The target is a nuclease A inhibitor-like protein from Arcicella, or possibly one domain of it. Its binding site includes a short helix with the loop that follows, along with a patch of strands and loops rich in acidic residues.

Target sequence: MLETSTDQNEVNTLKEQILPLIDDLRYPSESDEAVEYFEMEYTTAESISVQDFKLFNGIEPDKEVEAIAIEDFFEPLTRIEDWFGEEEKKYADNALKLQTLLTEKLTDIQVLKIGAVEIDVFLFGIYEENKWIGVKTILIET

The starting design, an 80-residue minibinder: QEREESREERAEREERQAPFVQNIRELLKLHHELEQVGGGGPEGEKLQAAYNATLEQARVLAKKEEHMMKVFEAMVELFN

Structure prediction before any mutation:
């Protein structure tokens, strides 16, 4: 059966697909902080180095950086606990959809944890020529 | 070196640093354009003048905070 929706030329941009999935998403740490949309215009001719990423984003060069796997970024977000109600399950489902979406649409995905105590976390990859897309959040780890 | 900031303090810091970050991003763009043009002729001279003006603006802003100066110096080193 064919879909009867009016979806010709109505494919949402990647940003429009990401925003609803992160709207109520909070990254767990000592302070649950919002997950925010991230994008930057930067050459996609090669993988961006950590040093170039820091420079382009105004981050001082000696700030500590840890690269982690995308699976490690998403594990706390997609975990289901026994005490979860319907809202918490919805957030975890949205996080799983986000992980799937980003993995499908992006190449060269990097996840960088930057700093200590108040840690900026960036997950991003190449979407199209000179356009990197992802999400960012903050971890509080005292 | 790292300490916990309040959300209000973070917002104030980000607002204060935004002009500097914008100048850094503009310099990266101008540097790339100069490499493509090759530096010669009227277009190259215009880009070089814009680059030099933006560099001076970034330098002045960078002097306001140690962290910004470290970023500025790293950028200059990259462009050598």
């Amino acid at each position: 059966m064919l879909e009867t929706s009016t979806d010709q030329n109505e494919v949402n941009t990647l940003k429009e697909q990401i925003l609803p999935l992160i709207d109520d998403l909070r990254y767990p740490s000592e302070s649950d902080e919002a997950v925010e949309y991230f994008e930057m215009e930067y050459t996609t001719a090669e993988s961006i180095s950590v040093q170039d990423f820091k420079l382009f984003n105004g981050i001082e060069p000696d700030k500590e950086v840890e690269a982690i796997a995308i699976e490690d970024f998403f594990e706390p977000l997609t975990r289901i606990e026994d005490w979860f109600g319907e809202e918490e399950k919805k957030y975890a489902d949205n996080a799983l959809k986000l992980q799937t979406l980003l993995t499908e649409k992006l190449t060269d995905i990097q996840v960088l944890k930057i700093g200590a105590v108040e840690i900026d976390v960036f997950l991003f990859g190449i979407y199209e020529e000179n356009k990197w897309i992802g999400v960012k959040t903050i971890l509080i780890e005292t | 070196q790292e300490r916990e900031e309040s959300r209000e303090e973070r917002a104030e810091r980000e607002e204060r640093q935004a002009p500097f970050v914008q100048n850094i991003r503009e310099l990266l763009k101008l540097h790339h354009e100069l490499e493509q043009v090759g530096g010669g002729g009227p277009e190259g001279e215009k880009l070089q003048a814009a680059y030099n003006a933006t560099l001076e603006q970034a330098r002045v802003l960078a002097k306001k905070e140690e962290h910004m100066m470290k970023v500025f110096e790293a950028m200059v080193e990259l462009f050598n």

Nothing here is measured in an experiment: structures and binding effects are all computed predictions. Each design makes one edit to the reference, meaning the best design so far. Edits are always in the binder.

## Design 1: Arg25Met

Were the binder to carry Arg25Met, how would it fare against the target? It is predicted to do far worse than the reference. In the binder's first helix, Arg25 lies against target Phe56 and hydrogen-bonds to that residue's backbone and to target Asn57. Methionine is long but its side chain cannot donate hydrogen bonds, which may be why the variant cannot be reliably placed on the target.

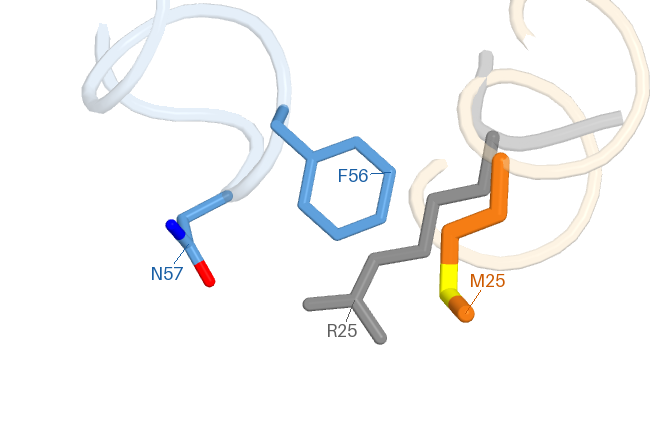
Arg25Met overlaid on the reference pose, with the old side chain gray, the new one orange, and target Phe56 and Asn57 blue. Dashes in these pictures mark polar contacts in a single prediction; the text counts only contacts that most of the models share.

## Design 2: Glu2Ser

Is Glu2Ser positive, negative or null for predicted affinity? Null, most likely. Position 2 lies in the binder's N-terminal loop, where neither glutamate nor serine keeps in contact with the target, so the charge appears to matter little. The starting design remains the reference.

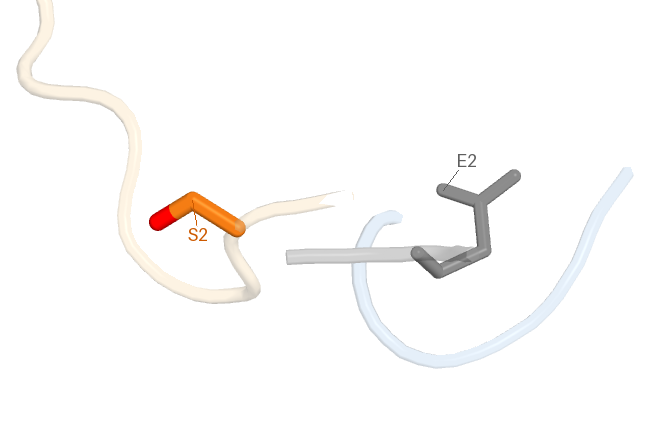
Glu2Ser, with the old binder overlaid on the new pose and no target residue near enough to draw.

## Design 3: Val71Ile

Does Val71Ile raise binding? In the prediction, it does. Val71, in the binder's third helix, rests on the target loop at Gly58, Ile59 and Glu60. Isoleucine meets the same residues, and its extra carbon may give a closer fit, although the contacts alone do not establish the cause. Val71Ile is carried forward in the new reference.

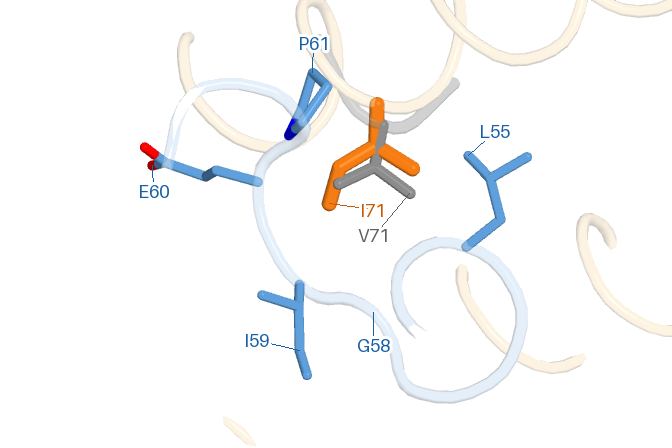
Val71Ile beside target Leu55, Gly58, Ile59, Glu60 and Pro61.

## Design 4: Lys70Arg

Is the Lys70Arg variant worse at binding than the reference? Yes, it is predicted to be worse. Lys70, in the binder's third helix, leans on target Pro61 and forms a salt bridge with target Asp62. Arginine gives up these contacts and pairs with target Glu60 instead. The charge is unchanged, so where it is placed seems to matter.

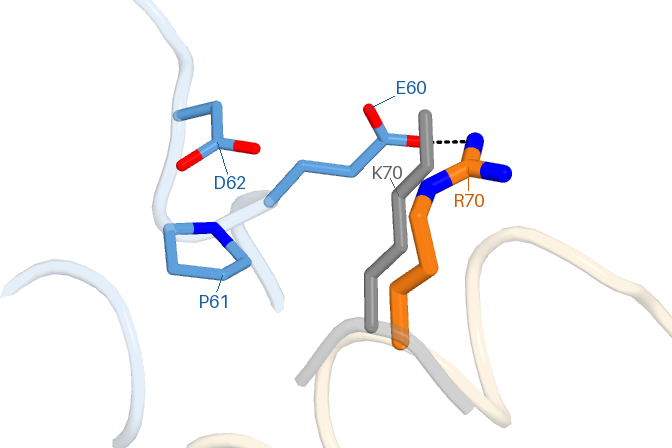
Lys70Arg with target Glu60, Pro61 and Asp62.

## Design 5: Arg25Tyr

Would you expect Arg25Tyr to destabilise the complex? Yes, the modelled complex is greatly destabilised, and no dependable binding arrangement emerges. Binder Arg25 touches target Phe56 and hydrogen-bonds to its backbone. Tyrosine can donate a hydrogen bond too, but its rigid ring probably cannot put the donor where flexible arginine does.

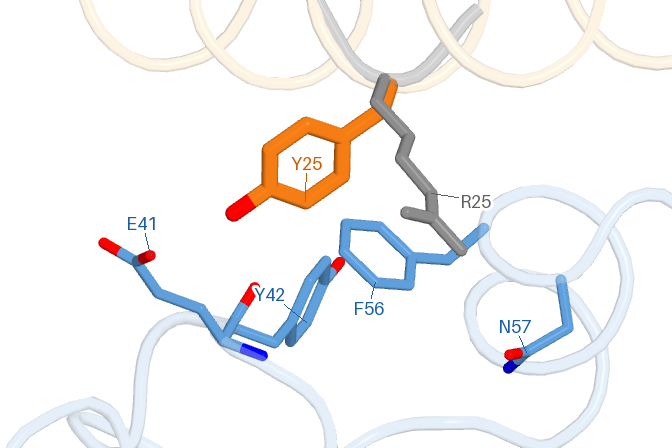
Arg25Tyr overlaid on the reference pose, near target Glu41, Tyr42, Phe56 and Asn57.

## Design 6: Leu28Glu

With Leu28Glu, is binding tightened or loosened? Loosened, by the look of the prediction. Leu28, in the binder's first helix, covers target Leu55 and Phe56, whereas glutamate lies against target Tyr42 and Phe56. Nearby packing shifts: binder Ile24 gains target Phe56, and binder Ile71 and Ala74 gain target Leu55 as binder Met75 loses it. A carboxylate is probably costly to shield from water on this greasy patch.

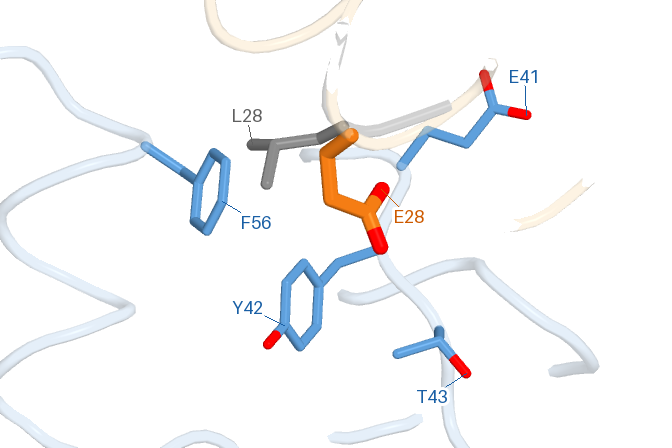
Leu28Glu, with the old binder overlaid on the new pose, near target Glu41, Tyr42, Thr43 and Phe56.

## Design 7: Ile71Asn

How would a binder carrying Ile71Asn fare? It is predicted to be on par with the reference. Binder Ile71 sits against target Gly58, Ile59 and Glu60, while the polar asparagine only grazes that region. Elsewhere, binder Arg10 gains a salt bridge with target Glu118, which might offset the looser fit. Hydrophobic packing at position 71 therefore seems dispensable, but the reference keeps isoleucine.

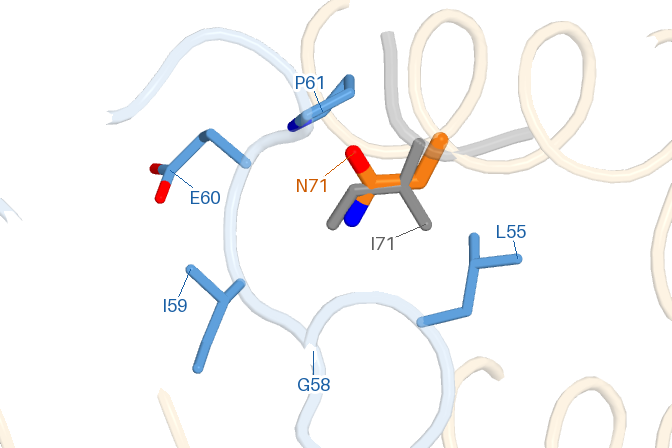
Ile71Asn beside target Leu55, Gly58, Ile59, Glu60 and Pro61.

## Design 8: Lys70Leu

Would you rate Lys70Leu as positive, negative or null for computed affinity? Negative, most likely. Leucine cannot replace the salt bridge from binder Lys70 to target Asp62, and it only brushes target Pro61, on which lysine rests. Together with Lys70Arg, this suggests that the position benefits from both the charge and the shape of lysine.

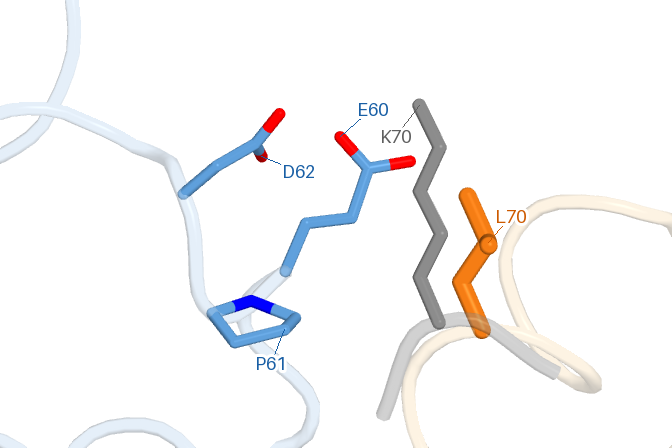
Lys70Leu with target Glu60, Pro61 and Asp62.

## Design 9: Ile71Pro

Does Ile71Pro raise binding? It doesn't; it lowers predicted binding sharply. Isoleucine lies along target Gly58, Ile59 and Glu60, but the proline variant finds no convincing position on the target. Since asparagine is tolerated, lost packing is unlikely to be the whole reason. Proline lacks the backbone amide hydrogen that a helix uses, and it probably distorts the binder's third helix.

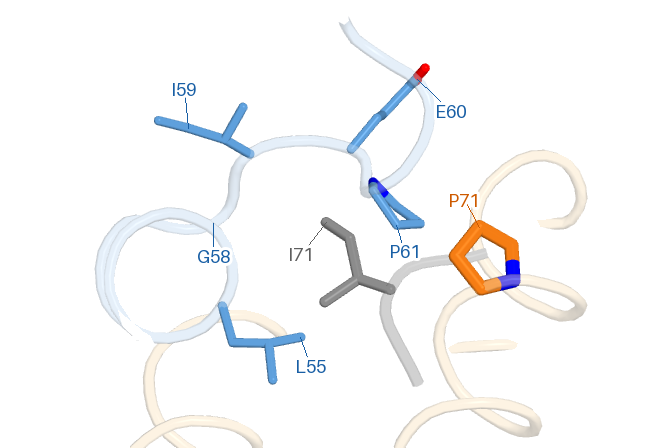
Ile71Pro overlaid on the reference pose, beside target Leu55, Gly58, Ile59, Glu60 and Pro61.

## Design 10: Ala74Ile

Does the Ala74Ile variant bind worse than the reference? Yes, it is computed to be far worse. Ala74, in the binder's third helix, sets its methyl group against target Pro61. With isoleucine, the binder's placement becomes uncertain. A side chain that branches so near the backbone may be hard to accommodate at this close approach.

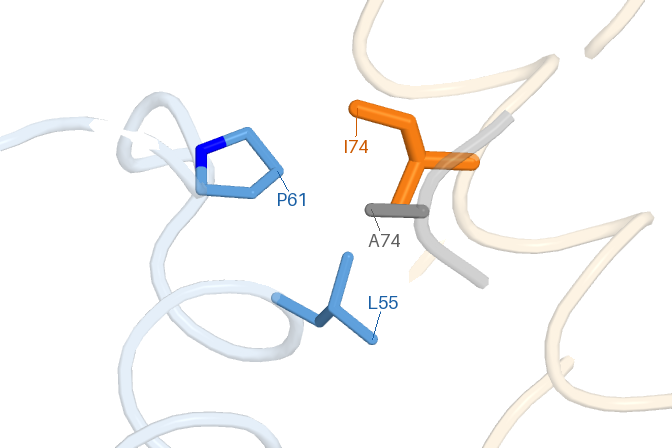
Ala74Ile next to target Leu55 and Pro61.

## Design 11: Ala74Met

Would you expect Ala74Met to destabilise the complex? Yes, the complex is predicted to be less stable. Methionine, flexible and unbranched, keeps alanine's contact with target Pro61, but the salt bridge between binder Arg7 and target Glu33 disappears. Fitting this side chain may shift the binder enough to disturb another part of the interface.

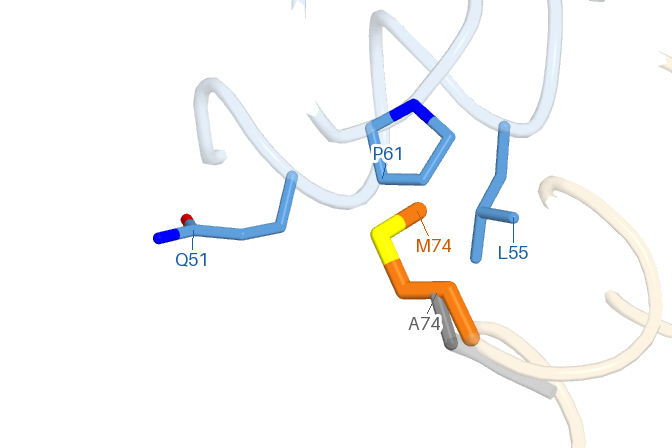
Ala74Met next to target Gln51, Leu55 and Pro61.

## Design 12: Ile24Tyr

Does Ile24Tyr tighten or loosen binding? It loosens predicted binding a great deal. Ile24, in the binder's first helix, makes a hydrophobic contact with target Leu55, and the tyrosine variant yields no trustworthy bound structure. Its long ring and polar tip may fit poorly in a space suited to a compact aliphatic side chain.

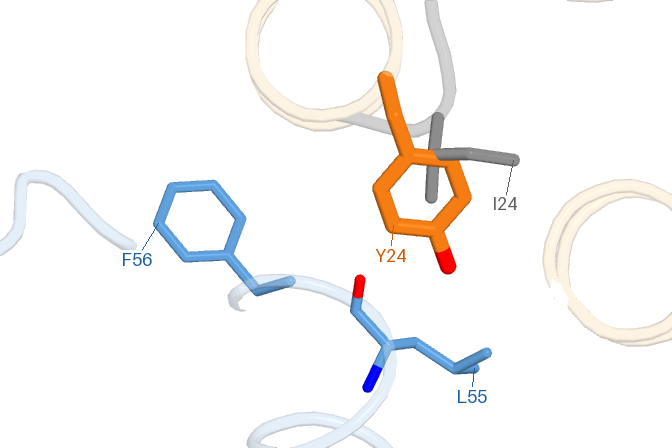
Ile24Tyr with target Leu55 and Phe56.

## Design 13: Ala74Leu

Were the binder to carry Ala74Leu, how would it compare with the reference? It is predicted to be far worse. Leucine keeps alanine's contact with target Pro61 and reaches target Gln51. Binder Leu28 also gains target Tyr42, while binder Lys70 comes off target Pro61. Leucine's forked end may crowd its neighbours, though these contacts do not fully explain so large a loss.

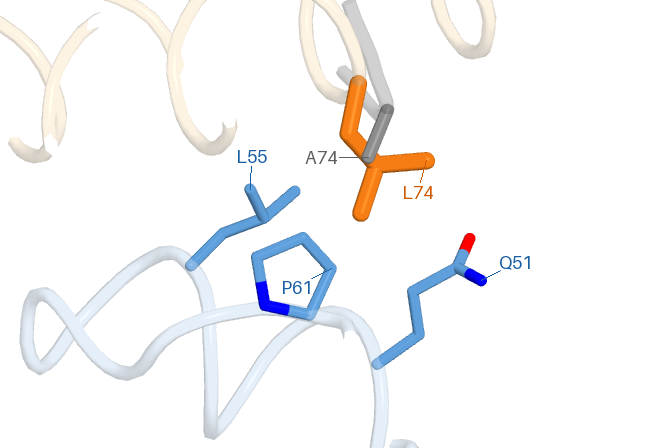
Ala74Leu next to target Gln51, Leu55 and Pro61.

## Design 14: Glu4Ile

Is Glu4Ile positive, negative or null for predicted affinity? Positive, most likely. Glu4, in the binder's N-terminal loop, has no lasting hold on the target. Isoleucine settles against target Val117, Glu118 and Ile140, although binder Lys70 loses its contact with target Pro61. The gain plausibly comes from covering nonpolar surface and removing a negative charge near an acidic patch. Glu4Ile joins Val71Ile in the reference.

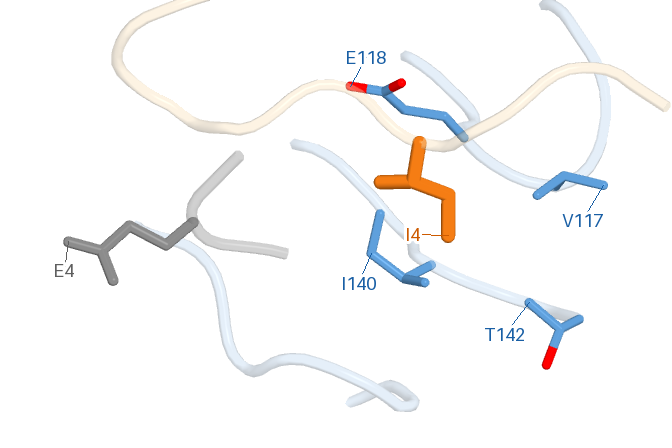
Glu4Ile, with the old binder overlaid on the new pose, near target Val117, Glu118, Ile140 and Thr142.

## Design 15: His67Ala

Does His67Ala raise binding? It does, according to the prediction. His67, in the binder's third helix, touches target Glu60 and hydrogen-bonds to it and to the backbone of target Gly58. Alanine keeps only the packing against Glu60. However, binder Lys70 now forms a salt bridge with Glu60 and returns to target Pro61, and binder Ile24 meets target Leu55. The smaller residue may let its neighbours seat better, outweighing the lost hydrogen bonds. His67Ala is carried forward.

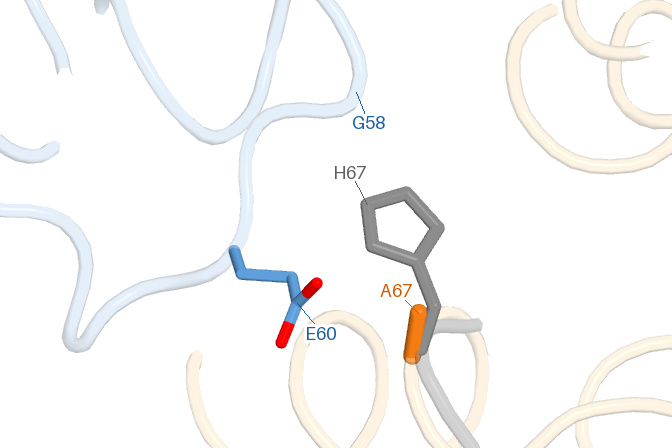
His67Ala with target Gly58 and Glu60.

## Design 16: Arg25Tyr

On this updated reference, does Arg25Tyr make binding worse? Yes, predicted binding is far worse. Binder Arg25 still rests on target Phe56 and hydrogen-bonds to its backbone, and tyrosine again leaves the complex without a reliable arrangement. The gains at binder positions 4 and 67 apparently cannot make up for this arginine.

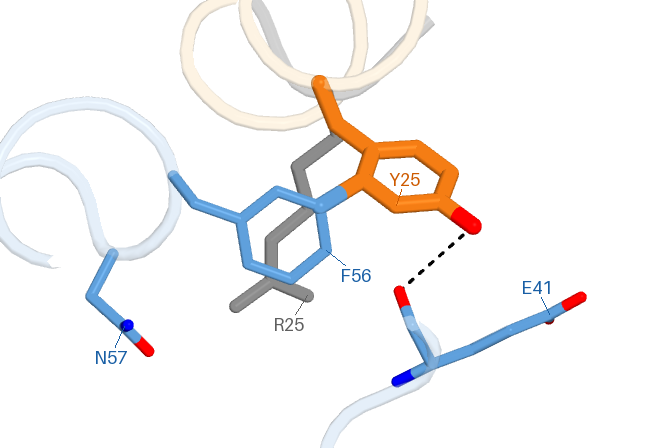
Arg25Tyr near target Glu41, Phe56 and Asn57.

## Design 17: Glu5Trp

Should Glu5Trp be expected to destabilise the complex? Yes, the modelled complex is less stable. Glu5, in the binder's N-terminal loop, hydrogen-bonds through its backbone to target Glu118, despite their like charges. Tryptophan keeps that bond, removes the repulsion and lies against Glu118. Elsewhere, binder Arg25 gains a hydrogen bond to target Asn57, while binder Ile24 loses target Leu55. That loss may contribute, but the contacts give no clear explanation.

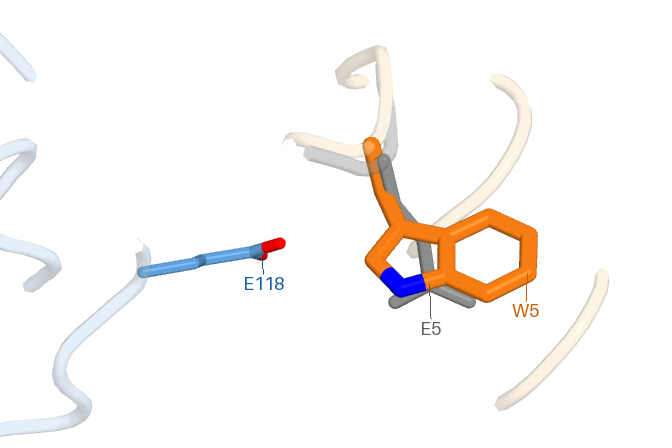
Glu5Trp beside target Glu118.

## Design 18: Met75Phe

With Met75Phe, is predicted binding tightened or loosened? Seemingly neither. Methionine and phenylalanine both reach target Leu55 from the binder's third helix, and an added contact between binder Leu28 and target Tyr42 brings no evident benefit. Either hydrophobic side chain seems to serve, and the reference keeps Met75.

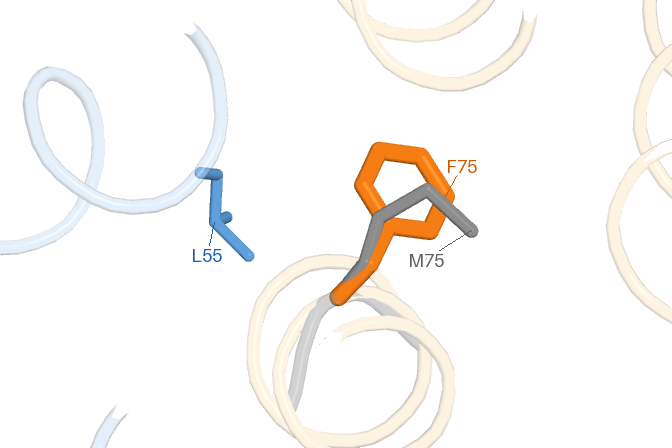
Met75Phe beside target Leu55.

## Design 19: Ala74Tyr

How would a binder carrying Ala74Tyr fare? It is predicted to be on par with the reference. Tyrosine keeps alanine's contact with target Pro61 and adds target Gln51 and Leu55, while binder Lys70 loses its salt bridge with target Glu60. Size alone therefore cannot explain position 74. A flat ring may lie along the surface in a way that isoleucine, leucine and methionine cannot. Ala74 stays.

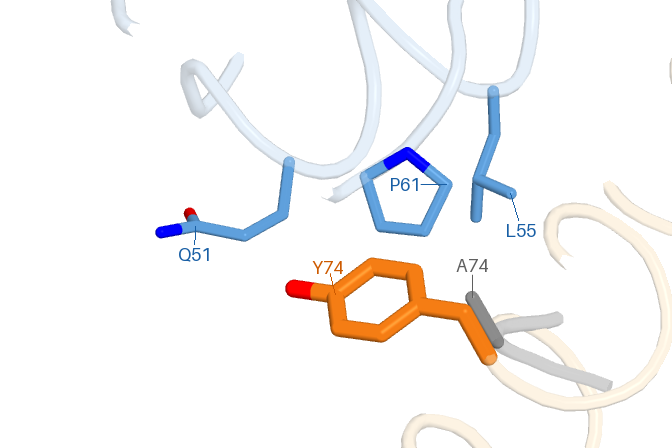
Ala74Tyr next to target Gln51, Leu55 and Pro61.

## The best design and what the target favours

Design 15 is the best overall. It carries Glu4Ile, His67Ala and Val71Ile, and is predicted to bind far better than the starting design.

Its sequence: QERIESREERAEREERQAPFVQNIRELLKLHHELEQVGGGGPEGEKLQAAYNATLEQARVLAKKEEAMMKIFEAMVELFN

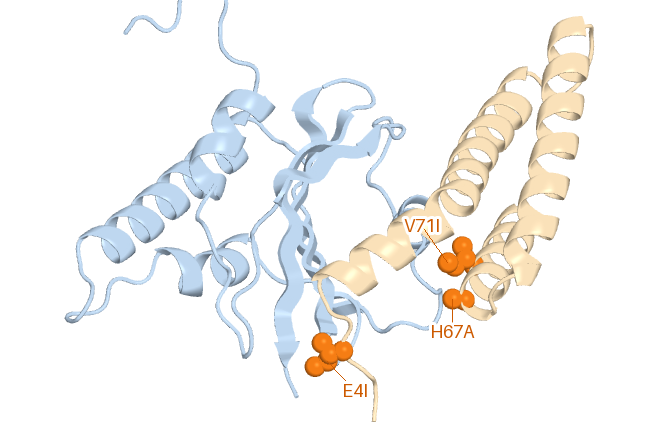
The whole final complex, with the target pale blue, the binder pale orange, and the side chains changed by Glu4Ile, His67Ala and Val71Ile as orange spheres.

Around target Leu55 and Phe56, the predictions favour arginine at binder position 25, hydrogen-bonded to the target backbone and flanked by the aliphatic binder residues Ile24 and Leu28. Binder position 75 accepts methionine or phenylalanine.

Along the target loop from Gly58 to Asp62, they favour a small alanine at binder position 67 and a lysine at 70 that reaches target Asp62. At binder position 71, isoleucine outranks valine, with asparagine about as good as isoleucine. Alanine suits position 74, and tyrosine is tolerated there.

At target Val117 and Ile140, they favour a hydrophobic isoleucine at binder position 4. The modelled interface also has binder Glu5 bonding through its backbone to target Glu118, and salt bridges from binder Arg7 to target Glu33 and from binder Arg10 to target Glu118 and Asp120, although no edit tests these arginines.

In the binder, the predictions argue against replacing Arg25 or Lys70, and against tryptophan at 5, tyrosine at 24, glutamate at 28, proline at 71, and isoleucine, leucine or methionine at 74.